# Side-chain substitutions in a minibinder against an SCD2-like protein

A tyrosine lies among tryptophans and phenylalanines on the helical surface of the target, the coiled-coil domain-containing protein SCD2-like from Mesangiospermae. Charged residues border this aromatic patch, which an 83-residue minibinder faced with its second and third helices.

Target sequence: MKSPGDSKYMEAFELGQEESDDVFFKEAWLIYFWRRAKVHGVEEDIAEERLQFWISRSGQTPTSHDAVDVERGLIELRKLGIEQQLWEASRKEVEQASSAHIGNDVAETDSP

Starting binder: PSAEDIEEVILIAIEFLEELVRKGNYTQEDKEILALLRMFLKRFRKDGGRVSEEGLRWFMFFLNDVAVDHKNQRLFRAIRKIQ

All structures were predicted, and effects on binding were computed from their interfaces rather than measured. Each trial altered the running best, initially the starting binder, and was compared with it. Substitutions were carried forward only where stated.

## Trial 1: W58H

W58H left predicted affinity about the same. On helix 3, histidine retained tryptophan's packing against target Trp29 and Glu83, reached Phe33 and hydrogen-bonded to Glu83, suggesting that a smaller ring sufficed.

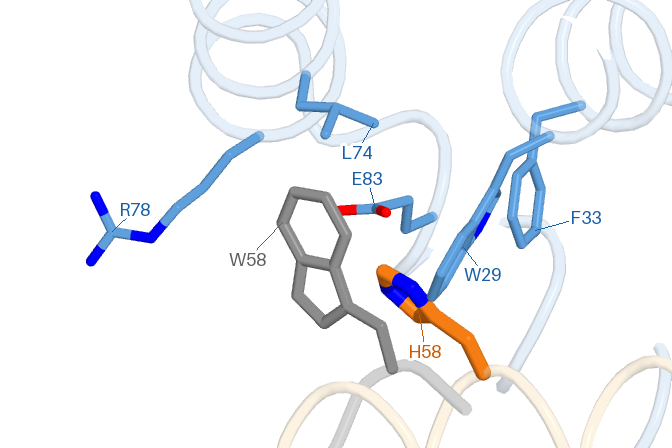
W58H, with the old side chain gray, the new one orange, and target residues including Trp29, Phe33 and Glu83 blue. Throughout, dashed lines are the polar contacts of just the one model drawn; the text counts only contacts that most of the models share.

## Trial 2: R43K/N64L

R43K/N64L was predicted to bind more weakly. Binder Arg43 had formed a salt bridge with target Asp22, while binder Asn64 only grazed target Trp87. The variant could not be placed reliably, leaving the cause unresolved.

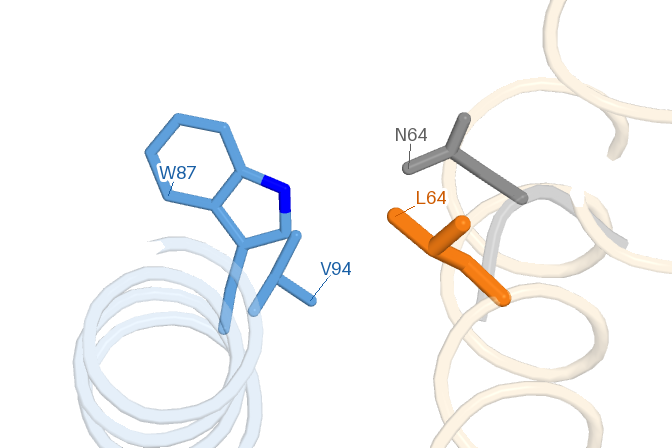
N64L beside target Trp87 and Val94.

## Trial 3: F62W

F62W performed much like the running best in silico. Both rings lay against target Trp29 and Tyr32, so the extra bulk found no new partner.

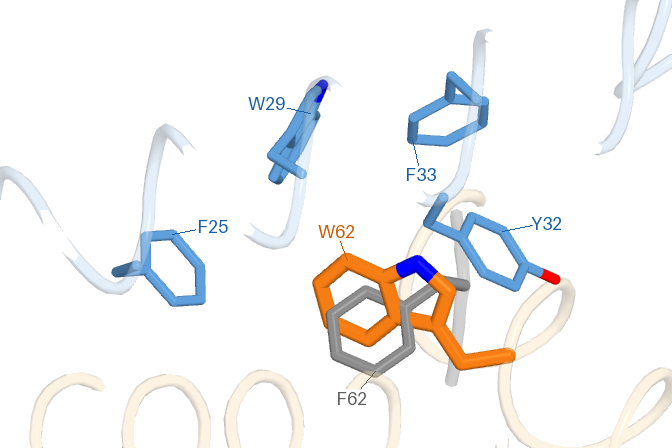
F62W with target Phe25, Trp29, Tyr32 and Phe33.

## Trial 4: M39L/F62N

Predicted affinity decreased sharply with M39L/F62N. Binder Met39 had covered target Phe24 and Phe25, and binder Phe62 had met target Trp29 and Tyr32. Burying a polar amide among aromatic rings may have been costly, but no dependable pose emerged and neither substitution was tested alone.

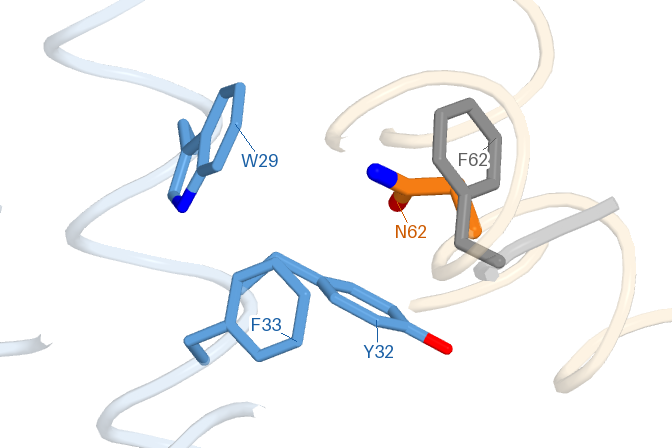
F62N near target Trp29, Tyr32 and Phe33.

## Trial 5: M39A

M39A made little difference to predicted binding. Alanine on helix 2 still touched target Phe25 but lost Phe24, implying that methionine's longer reach was dispensable.

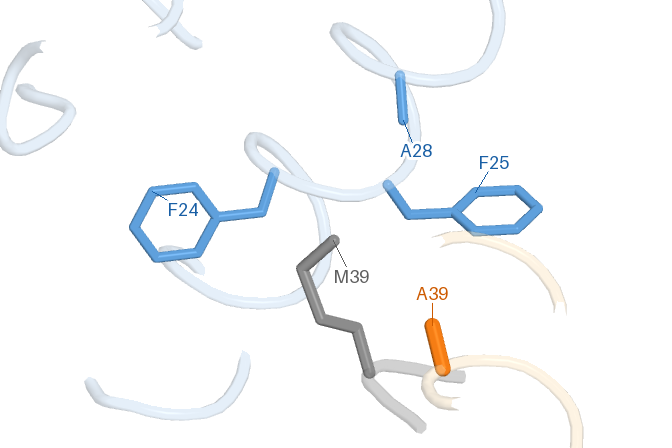
M39A with target Phe24, Phe25 and Ala28.

## Trial 6: E54R/F61M

E54R/F61M was predicted to bind more tightly and became the running best. Reversing the charge at binder position 54 exchanged a salt bridge with target Arg78 for one with Glu83, although Arg78 stayed close. Where binder Phe61 had met only target Trp87, flexible methionine also reached Phe33, Leu86 and Ser90. Either substitution could account for the gain.

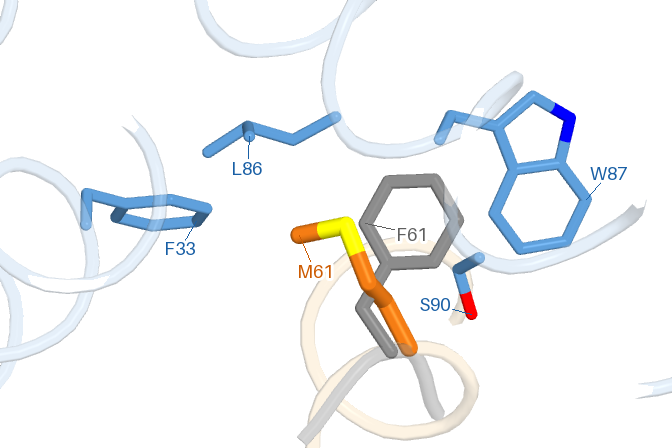
F61M among target Phe33, Leu86, Trp87 and Ser90, with the old binder laid onto the new pose.

## Trial 7: L36E/R57N

L36E/R57N greatly underperformed in silico. Binder Leu36 had nestled against target Phe25, Ala28 and Trp29, while binder Arg57 hydrogen-bonded to target Gln84 and leaned on Trp87. A carboxylate probably suited leucine's nonpolar surroundings poorly, though the pose was uncertain and shortening residue 57 may also have mattered.

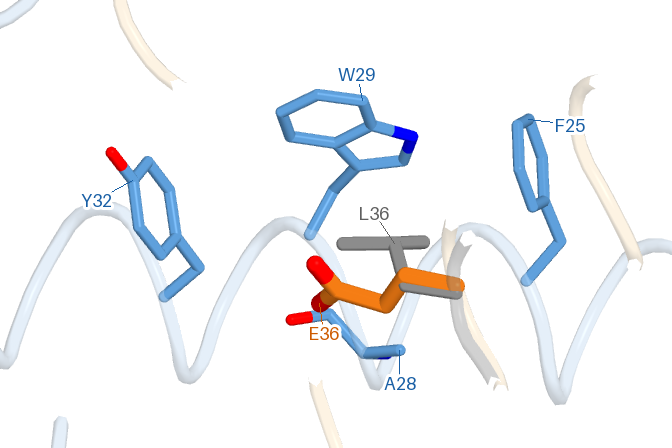
L36E among target Phe25, Ala28, Trp29 and Tyr32, with the variant laid onto the earlier pose.

## Trial 8: R43V/W58K

R43V/W58K was predicted to bind far more weakly. Valine could not replace binder Arg43's salt bridge to target Asp22, and lysine lacked the ring that had covered target Trp29, Phe33 and Leu74. Both losses may have contributed, but no trustworthy complex was obtained.

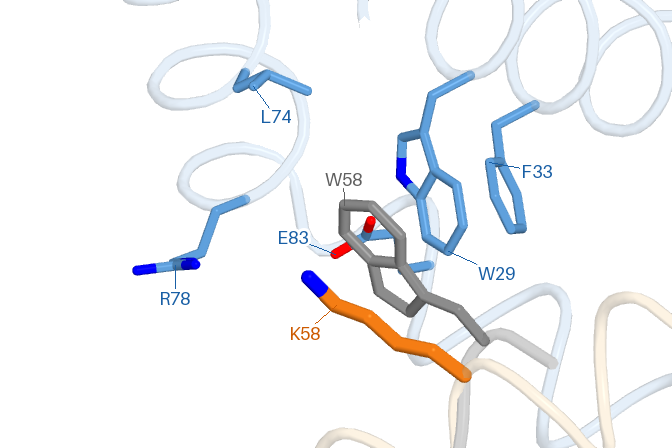
W58K near target Trp29, Phe33, Leu74 and Glu83.

## Trial 9: W58R

With W58R, predicted affinity held roughly steady. Arginine stayed against target Trp29 and Phe33 and formed a salt bridge with Glu83. Binder Arg54 lost its own bridge to that glutamate, so one ion pair apparently replaced another.

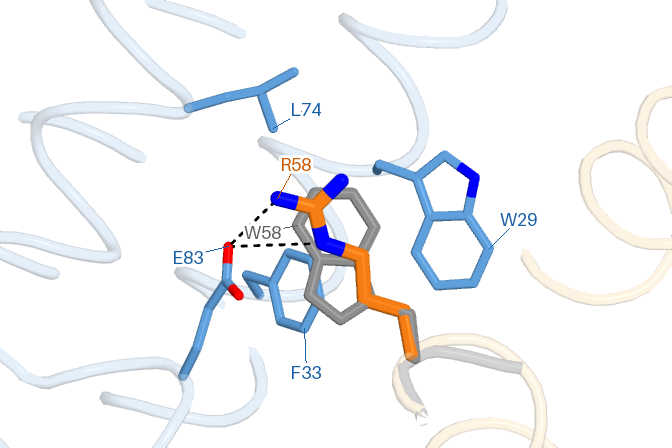
W58R with target Trp29, Phe33, Leu74 and Glu83.

## Trial 10: M39Y/K42R

M39Y/K42R roughly matched the running best in silico. Binder Tyr39 kept target Phe25 and traded Phe24 for Asp21, which binder residue 42 merely brushed as either lysine or arginine.

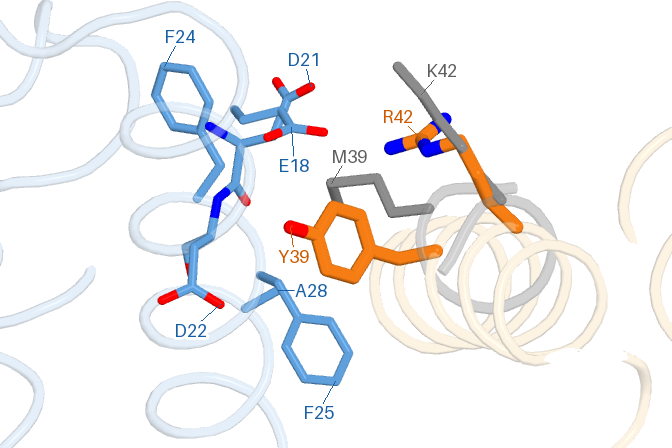
M39Y/K42R near target Asp21, Phe24 and Phe25.

## Trial 11: R43W

Predicted binding was essentially unchanged by R43W. Tryptophan gave up the salt bridge to target Asp22 but remained against Phe25, suggesting that a large ring could stand in for the charged side chain.

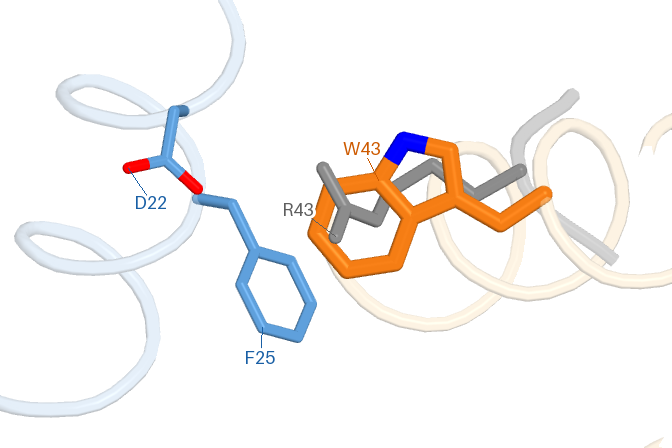
R43W beside target Asp22 and Phe25.

## Trial 12: D65T

D65T greatly increased predicted affinity and was carried forward. Aspartate had paired with target Arg36 but sat near the like charge of Glu93. Threonine kept the hydrogen bond to target Tyr32 and the packing on Arg36, and now also packed against Tyr32. New hydrogen bonds joined the binder's Met61 backbone to target Tyr32 and binder Asn64 to target Ser90. Reduced repulsion and a closer fit plausibly outweighed the lost salt bridges from binder Asp65 and Asp69 to target Arg36.

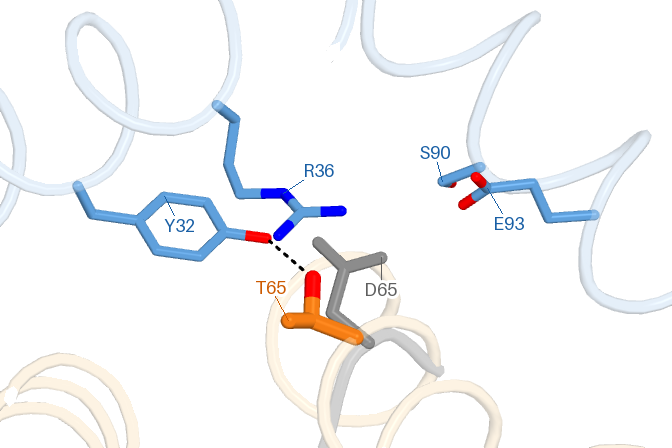
D65T with target Tyr32, Arg36, Ser90 and Glu93.

## Trial 13: W58R/Q73E

W58R/Q73E caused a large decrease in predicted affinity. The pose shifted, and binder Arg58 paired with target Glu83 but lay near positively charged Arg78, no longer covering Trp29 and Phe33. Binder residue 73, on helix 4, had no stable target contact in either form. Because W58R had been tolerated earlier, the loss may reflect Q73E, the Thr65 background or their combination with arginine.

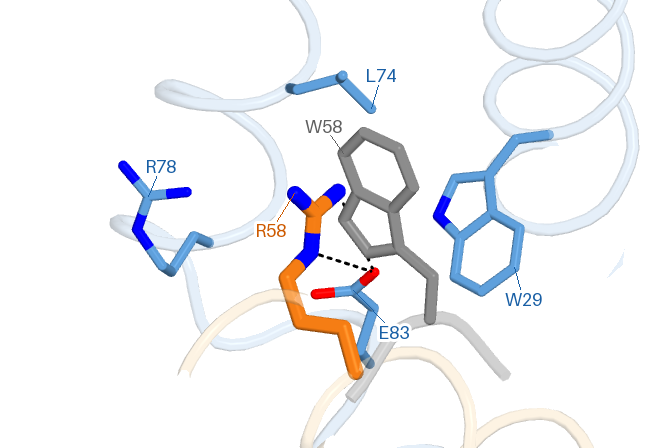
W58R near target Trp29, Arg78 and Glu83, with the old binder laid onto the new pose.

## Trial 14: L36V

L36V was predicted to bind much more weakly. Valine retained target Phe25, Ala28 and Trp29 but fell short of Tyr32, and binder Glu29 lost its contacts with target Arg35 and Arg36. The position seemingly required leucine's reach as well as its hydrophobicity.

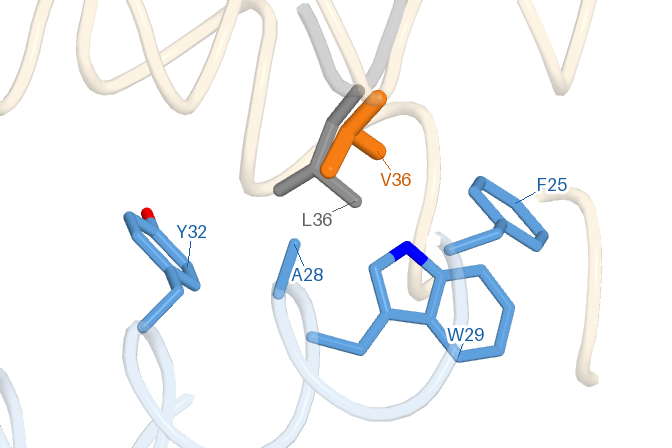
L36V among target Phe25, Ala28, Trp29 and Tyr32.

## Trial 15: K46N/R57Y

K46N/R57Y underperformed in silico. Binder Asn46 lost lysine's salt bridge to target Glu18, while binder Tyr57 stayed on target Trp87 without arginine's hydrogen bond to Gln84. Polar links to target Glu83 also disappeared, so the cost may have been distributed.

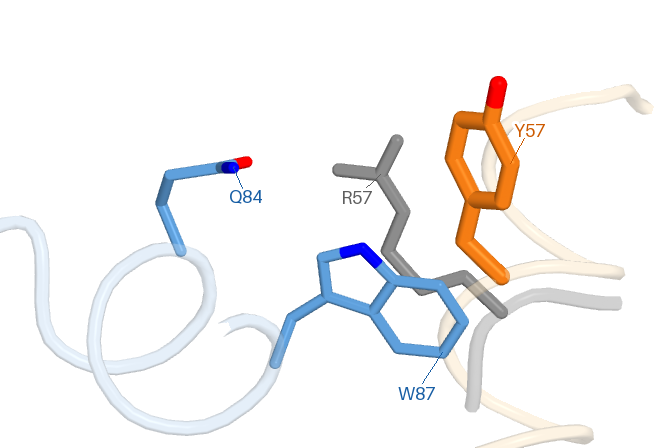
R57Y beside target Gln84 and Trp87.

## Trial 16: F62A

F62A outperformed the running best in silico by a wide margin and replaced it. Alanine still touched target Trp29 and Tyr32, and its backbone gained a hydrogen bond to Tyr32. A methyl group may have let helix 3 settle closer than phenylalanine or tryptophan allowed, without asparagine's polarity.

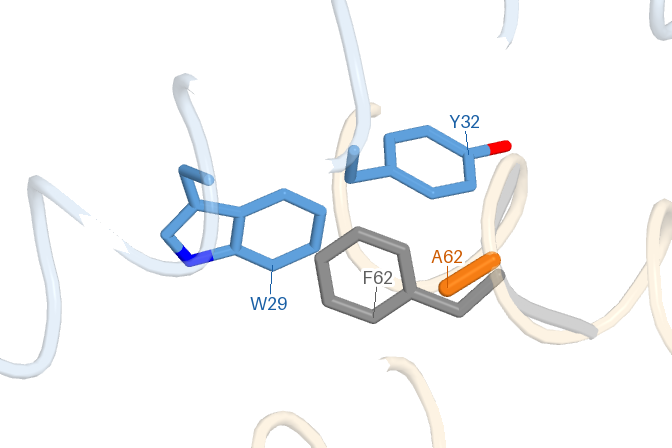
F62A against target Trp29 and Tyr32.

## Trial 17: I33P

I33P decreased predicted affinity. Isoleucine's contact with target Tyr32 vanished, as did the salt bridge between binder Glu29 and target Arg36. Proline lacks a backbone amide hydrogen and may also have distorted helix 2.

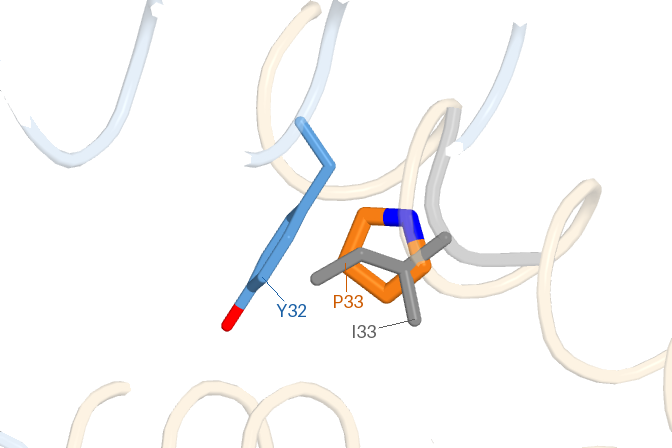
I33P near target Tyr32.

## Trial 18: W58F

W58F was approximately neutral in silico. Phenylalanine preserved packing against target Trp29, Phe33 and Glu83, so the lost Leu74 contact and hydrogen bond to Glu83 appeared expendable.

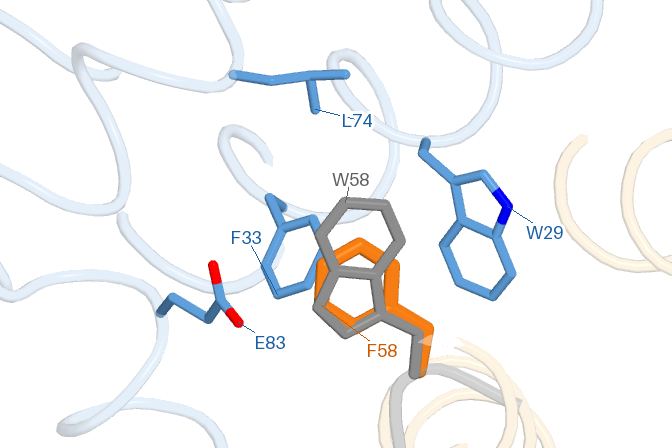
W58F with target Trp29, Phe33, Leu74 and Glu83.

## Trial 19: M39W/T65W

Predicted affinity fell steeply with M39W/T65W. Binder Trp39 kept methionine's partners and added target Asp21. Binder Trp65 spread across target Arg36, His40, Ala89, Ser90 and Glu93, but target Tyr32 lost its hydrogen bonds to binder residues 61, 62 and 65. Given the earlier tolerance at position 39, T65W was the likelier cause, although it was not isolated.

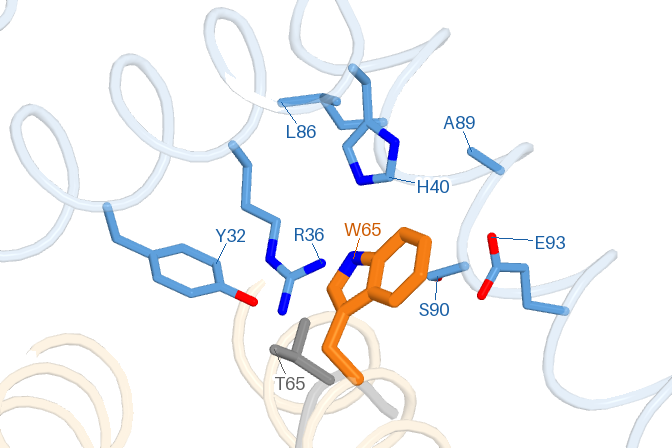
T65W among target Tyr32, Arg36, His40, Ser90 and Glu93.

## The design carrying E54R/F61M/F62A/D65T

The best design overall came from trial 16. Its interface was modelled confidently, and it was predicted to bind far more tightly than the starting binder.

Final sequence: PSAEDIEEVILIAIEFLEELVRKGNYTQEDKEILALLRMFLKRFRKDGGRVSERGLRWFMMALNTVAVDHKNQRLFRAIRKIQ

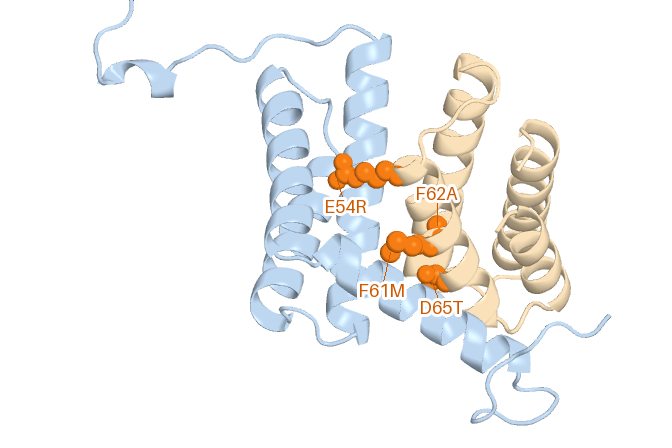
The final complex, with the target pale blue, the binder pale orange and side chains differing from the start as orange spheres.

## What the target wants from a binder

The predictions favored a close fit around target Tyr32. On binder helix 3, this meant small, nonpolar alanine at 62 and compact, neutral, hydrogen-bonding threonine at 65. On helix 2, it meant leucine at 36 spanning the aromatic patch, with isoleucine at 33 alongside. Binder Met61, reaching target Phe33 and Trp87, and binder Arg54, facing target Glu83, were favored as a pair.

Binder position 58 accepted several aromatic rings against target Trp29 and Phe33, whereas variants with a positive charge there were less dependable. Position 39 tolerated both alanine and tyrosine, and binder Lys46 and Arg57 were jointly worth retaining for their polar contacts. The predictions argued against shortening residue 36 or placing proline at 33 and, on evidence from paired substitutions only, against negative charge at 36, asparagine at 62 and a bulky ring at 65.